Biochemist: The target is a DUF2237 domain-containing protein from Thioclava: MQMYEAVNVLGGTLQPCSLRPRTGFFRDGSCNTCWEDSGSHTVCAIMTAEFLAWSKYVGNDLSTPRPFHDFPGLKPGDRWCLCAARFLEAVEEGCAPKVMLASTHRDALGIVPMAVLVAHAAERKER

The starting minibinder is: KKITVVSYYDGAELPAEIEKKIEKHPEIDAVYYFILPDVKNFYVEFKDGTTKFLNVAEMEKLINQ

Predicted starting complex, target first:
Amino acid sequence: MQMYEAVNVLGGTLQPCSLRPRTGFFRDGSCNTCWEDSGSHTVCAIMTAEFLAWSKYVGNDLSTPRPFHDFPGLKPGDRWCLCAARFLEAVEEGCAPKVMLASTHRDALGIVPMAVLVAHAAERKER
Amino acid sequence: KKITVVSYYDGAELPAEIEKKIEKHPEIDAVYYFILPDVKNFYVEFKDGTTKFLNVAEMEKLINQ
């Protein structure tokens, strides 16, 4: 199996998202993906209290640890590889967190438009 | 058509000559110009729904056709 060089939404090399907490579909700290990742855990987002509360309210609790599933529970300030569709849902509800574009996998563009990612970028000065 | 500059630092601009040439290409729907340390990249969305990541040389080749 040849290892593919992963590309972020900026066209550069995918950067790590977080090792503390350890995130990613492969739990290797990067928002890398493959065809088996049906949730597209490709969007590196910076957790906020608002997003976490909304996510819990709508039935996607990201705050409670689930050690059996290797999930530590998230706090504001943590970075995490979100399912792209869950991120887009939060955008539509007006509570989406900021995202690290350099740590967001190019495949996120299959679900989330570039304009939306740029509008929520933590590291940009959009004109 | 929409042209967006995304930079990690203030003051980054797309050169006006390049911007004018992009405006002459009706097949282009949007262009994002990403400025990273030591690397500059373009993301181009075409009206037919296709997309491309282009480096500077590739972008210049595209817009000078």

Structural biologist: Every structure and outcome here is a computed prediction, with nothing measured at the bench.

Biochemist: The first mutant is F53D. Binder Phe53 lies against the target's Val9, Leu10, Gly11, Arg106 and Leu109. What does aspartate do there?

Structural biologist: It is expected to hurt. Asp53 forms a salt bridge with Arg106 but gives up the ring's packing, and an ion pair probably cannot repay the loss of so much nonpolar contact. The starting design remains the parent.

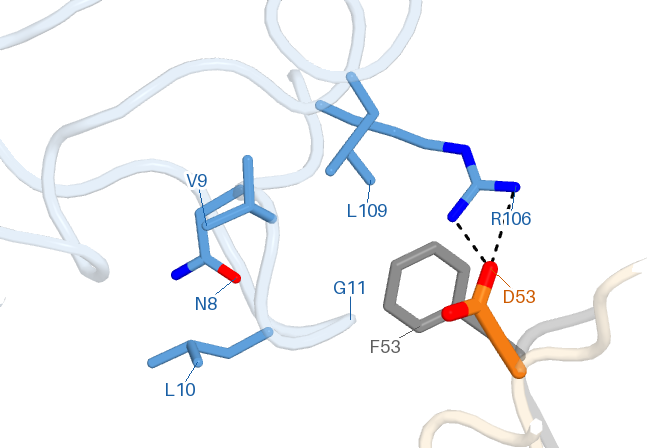
F53D near target Val9, Leu10, Gly11, Arg106 and Leu109, with the old side chain gray, the new one orange and target residues blue. Here and below, any dashes link polar atoms that lie close in one sampled model; the text goes by what most predictions agree on, which may be fewer bonds.

Biochemist: What about Y8T with Y43F? The binder's loop residue Tyr8 rests on target Glu123, and its strand residue Tyr43 on Leu109 and Met114.

Structural biologist: Predicted affinity increases, making this the new parent. Thr8 only grazes Glu123 and Lys125, Phe43 keeps both partners, and binder Leu36 now reaches Glu123. Removing a hydroxyl may suit the greasy Leu109 and Met114, but either substitution could be responsible.

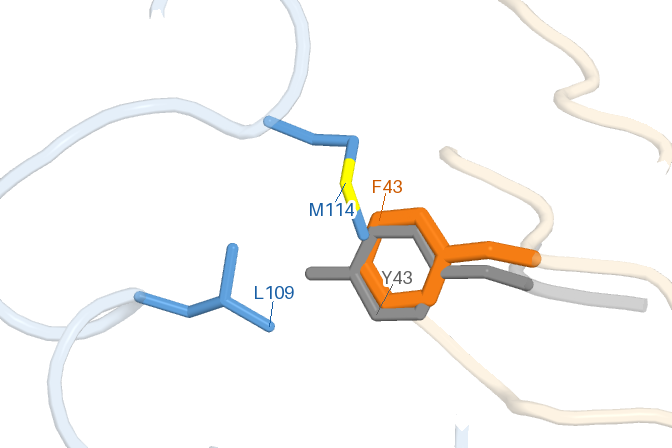
Y43F beside target Leu109 and Met114.

Biochemist: And K2R with A12R? Binder Lys2 brushes target Ala115, while Ala12, in a loop, has no lasting contact.

Structural biologist: Computed binding goes down, so the parent stays. Arg2 finds no stable partner, and Arg12 makes a backbone hydrogen bond to target Arg127. These contacts don't explain the decline.

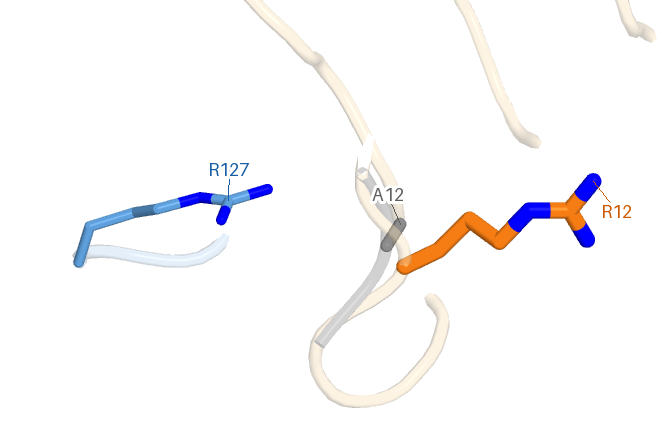
A12R beside target Arg127.

Biochemist: Take Y9D with F53Y. Binder Tyr9 sits in a loop with no regular partner, and Phe53 covers the target's Val9 to Gly11, Arg106 and Leu109.

Structural biologist: The pair is expected to help, and both carry forward. Tyr53 loses Leu109 but keeps the other packing and hydrogen bonds to the backbone of target Val9. Asp9 stays free, while binder Asp10 now meets target Lys125. Adding a hydrogen bond without sacrificing the ring is a plausible benefit, though Y9D may contribute.

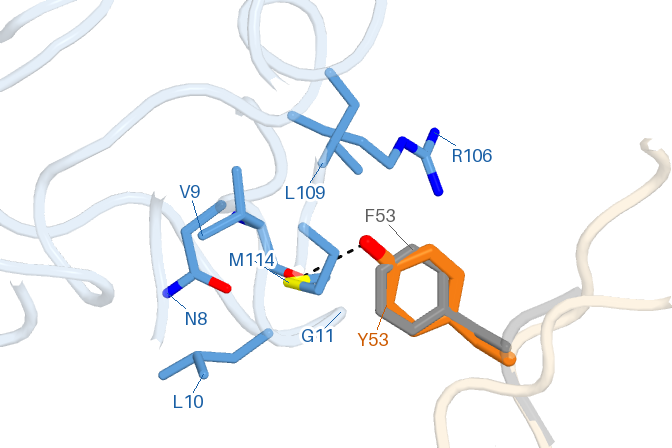
F53Y among target Val9, Leu10, Gly11, Arg106 and Leu109.

Biochemist: How does F43D fare, replacing the binder ring that lies on target Leu109 and Met114?

Structural biologist: Predicted affinity decreases sharply, and the parent is kept. The mutant cannot be placed on the target with confidence. Presumably a carboxylate is costly to bury against leucine and methionine, which offer nothing to replace its water.

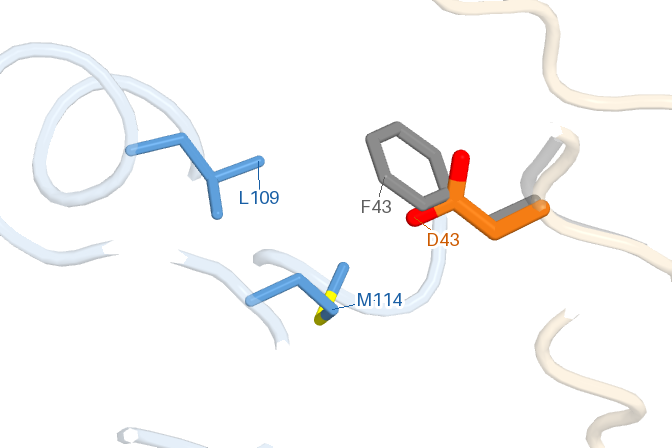
F43D overlaid on the parent's pose, beside target Leu109 and Met114.

Biochemist: Now K2R with N41H. Binder Lys2 skims target Ala115, and Asn41, on the third strand, hydrogen bonds to the backbone of target Leu10.

Structural biologist: This is expected to hurt, so neither is retained. Arg2 still skims Ala115, and His41 preserves the hydrogen bond and adds contact with Gly11, but binder Leu36 loses Glu123. The bulkier histidine might shift the fit, although K2R is common to this decline and an earlier one.

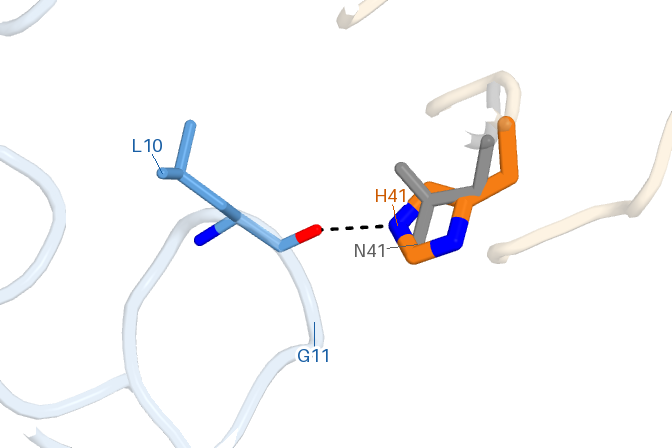
N41H beside target Leu10 and Gly11.

Biochemist: What happens with V6N? Val6, on the binder's first strand, sits against Val118 in a target helix.

Structural biologist: Computed binding goes down steeply, and we keep the parent. Asn6 makes only glancing contact with Leu101, Val118 and Glu123 through Lys125, and binder Leu36 again loses Glu123. A polar amide seems a poor replacement for a snug fit between two valines.

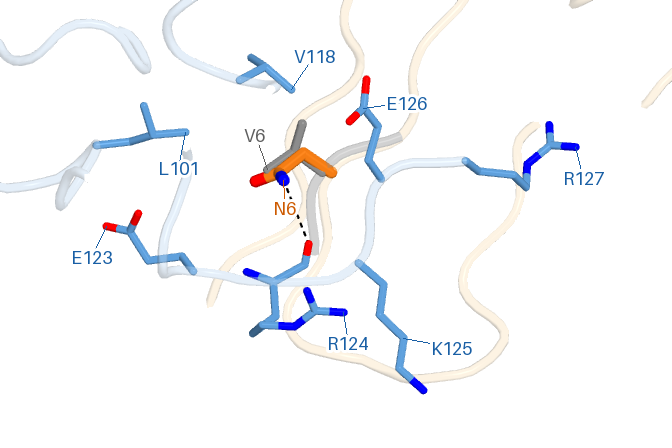
V6N near target Leu101, Val118, Glu123, Arg124 and Lys125.

Biochemist: And L36F? Leu36, on the binder's second strand, touches target Leu10 and Glu123.

Structural biologist: Computed binding goes up, and this mutant becomes the parent. Phe36 holds both contacts and extends to target Leu101, while binder Phe34 gains Val118. The larger ring probably fills space that leucine left open, tightening the hydrophobic cluster.

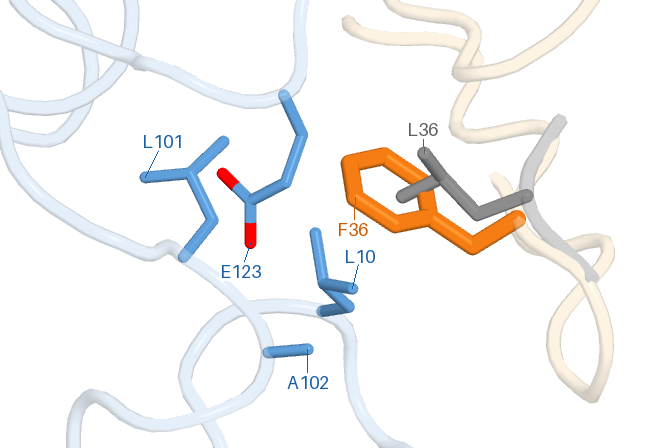
L36F among target Leu10, Leu101, Ala102 and Glu123.

Biochemist: Consider Y32L with F43I. Binder Tyr32 lies across target Met114, Ala115 and Val118 and hydrogen bonds to the Ala115 backbone. Phe43 covers Leu109 and Met114.

Structural biologist: They are expected to hurt badly, and the parent stands. No reliable binding arrangement emerges. Both replacements are hydrophobic, so greasiness alone seems insufficient. The broad rings or the tyrosine's hydrogen bond may be needed, but this mutant cannot say which.

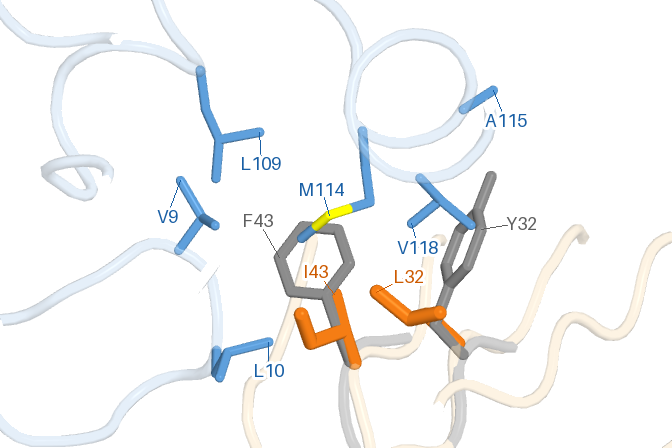
Y32L and F43I overlaid on the parent's pose, near target Leu109, Met114, Ala115 and Val118.

Biochemist: What about T8W? In this parent, the binder's Thr8 rests against target Glu123.

Structural biologist: Predicted affinity decreases a great deal, so threonine stays. Trp8 hardly meets Glu123, binder Phe34 loses Val118, and Phe36 loses Leu101. The bulky indole may prop the surfaces apart. That would fit the earlier gain when tyrosine became threonine, though Y43F accompanied it.

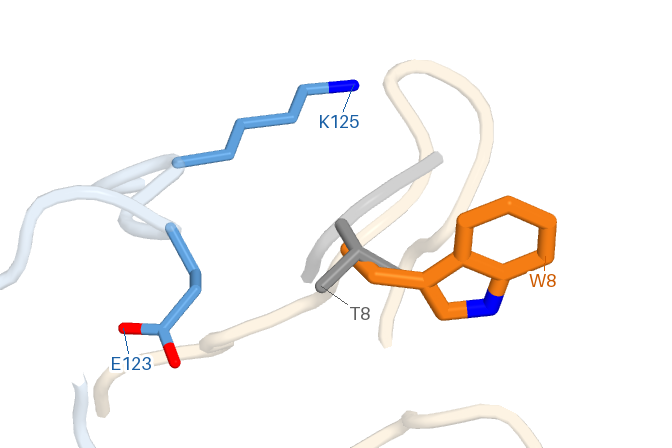
T8W near target Glu123 and Lys125.

Biochemist: Then Y32G with F43Y. Binder Tyr32 provides packing on target Met114, Ala115 and Val118 plus its hydrogen bond, while Phe43 contacts Leu109 and Met114.

Structural biologist: Computed binding goes down heavily, leaving the parent in place. Gly32 has no lasting contact, Tyr43 keeps only Met114, and the binder shifts. Its Thr4 picks up target Val118, and its Val5 packs and pairs backbones with Lys125. Meanwhile Val6 loses target Val118, Phe36 loses Leu101, and Tyr53 loses its packing on Val9. The starting design accommodated Tyr43, so stripping away the side chain at 32 is the likelier cause.

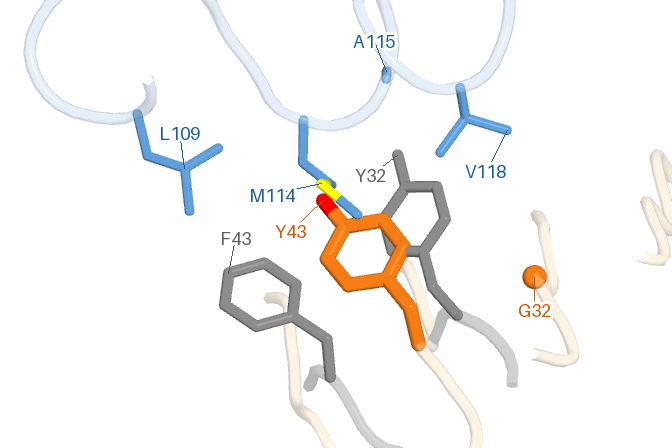
Y32G and F43Y near target Leu109, Met114, Ala115 and Val118.

Biochemist: How about F34Y with E45Q? Binder Phe34 nestles among target Leu10, Met114 and Val118, and Glu45 just brushes Met114.

Structural biologist: Predicted affinity decreases substantially, and both are dropped. Gln45 brushes Met114 as before, but Tyr34 loses Val118 and binder Phe36 loses Leu101. I suspect the hydroxyl fits poorly in these nonpolar surroundings, though E45Q cannot be excluded.

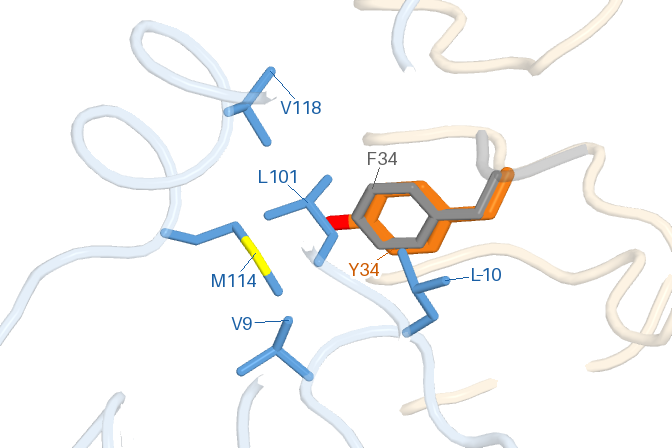
F34Y among target Leu10, Leu101, Met114 and Val118.

Biochemist: And D9Q with F36L? Binder Asp9 has no consistent partner, whereas Phe36 touches target Leu10, Leu101 and Glu123.

Structural biologist: The combination is expected to hurt, so the parent is unchanged. Gln9 grazes target Lys125, Leu36 falls short of Leu101, and binder Phe34 loses Val118. This undoes the contacts that L36F brought, suggesting the missing ring explains much of the decline.

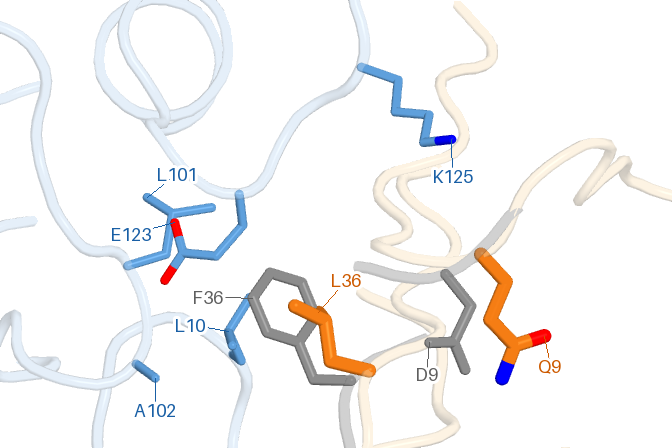
F36L and D9Q near target Leu10, Leu101, Glu123 and Lys125.

Biochemist: What do G11P and F34P do together? The binder's loop residue Gly11 makes no sustained contact, and Phe34 meets target Leu10, Met114 and Val118.

Structural biologist: Computed binding goes down drastically, and neither carries forward. The prediction gives no trustworthy placement. Proline at 34 removes a central ring and a backbone NH, probably disturbing the strand too. Proline at 11 could also strain the loop.

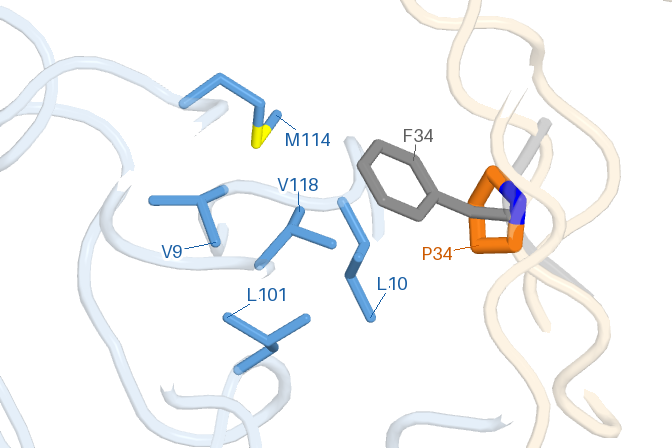
F34P near target Leu10, Met114 and Val118.

Biochemist: What of A12R alone? Binder Ala12 still has no steady partner on the target.

Structural biologist: Predicted affinity is essentially unchanged, and the parent stays. Arg12 makes only a faint contact with target Arg127, so the position seems peripheral. This points toward K2R in their earlier pairing, although the parent was different then.

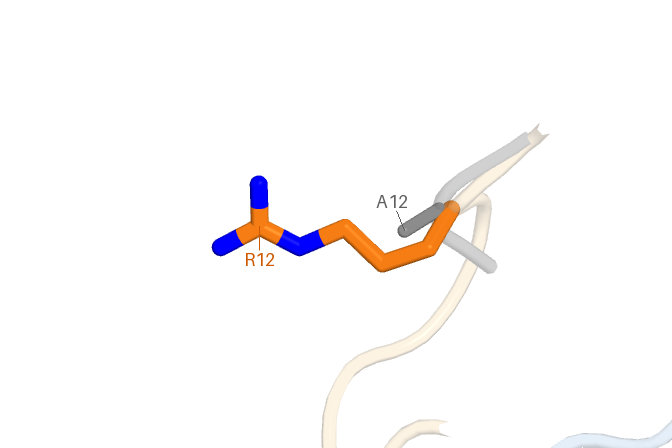
A12R, with no target residue close enough to be drawn.

Biochemist: And F34Y with F36M? Both binder rings touch target Leu10, with Phe34 also on Met114 and Val118, and Phe36 on Leu101 and Glu123.

Structural biologist: They are expected to hurt severely, so both phenylalanines remain. Tyr34 again misses Val118, and Met36 misses Leu101. Both mutants containing F34Y show large declines, which implicates the hydroxyl, though it never appears alone. Flexible methionine may also fill the space less well than a ring.

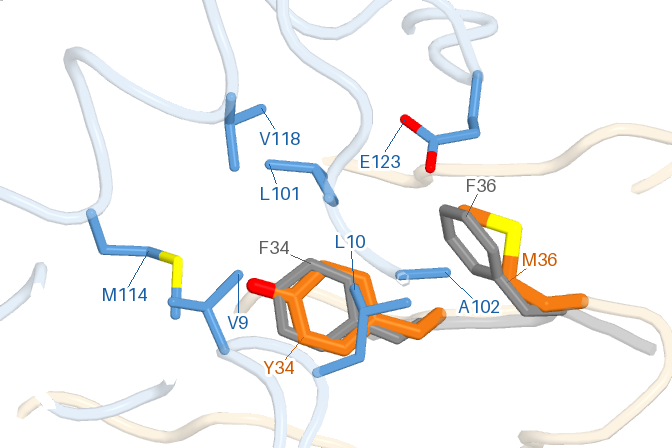
F34Y and F36M among target Leu10, Leu101, Met114, Val118 and Glu123.

Biochemist: Which design comes out best overall?

Structural biologist: The one carrying Y8T, Y9D, L36F, Y43F and F53Y. Its predicted affinity is far above the starting design's, and its interface is modelled with confidence. Its sequence is: KKITVVSTDDGAELPAEIEKKIEKHPEIDAVYYFIFPDVKNFFVEFKDGTTKYLNVAEMEKLINQ

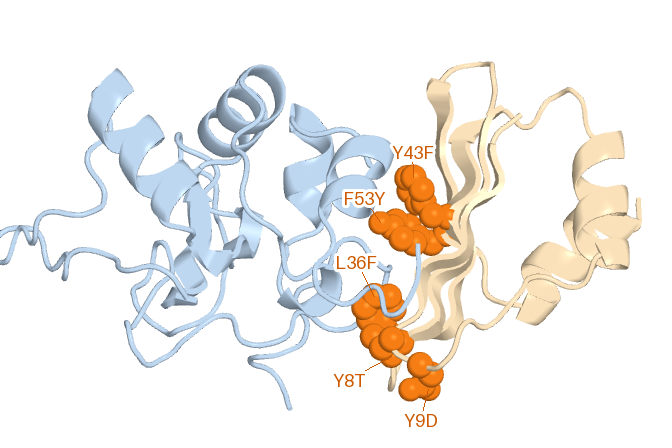
The final complex, with the target pale blue, the binder pale orange and side chains that differ from the start as orange spheres.

Biochemist: So what does this target want from a binder?

Structural biologist: The predictions favor strands presenting mostly aromatic side chains to the target's Leu10 loop and its helical residues Leu101, Leu109, Met114 and Val118. On the binder, that means phenylalanine at 34 and 43 around Met114, phenylalanine at 36 to reach Leu101, and a compact nonpolar valine at 6 against Val118. Val39 adds packing on Leu10.

Polar groups appear to fit where the target's backbone can receive them: binder Tyr32 at Ala115, Asn41 at Leu10 and Tyr53 at Val9. A small residue such as threonine suits position 8, beside Glu123, while position 12 seems to matter little.

The predictions argue against aspartate at 43 or 53, even with a salt bridge on offer, and against asparagine at 6 or tryptophan at 8. With less certainty, since these substitutions came in pairs, they also disfavor arginine at 2, tyrosine or proline at 34, and replacing the rings at 32 and 43 with smaller side chains.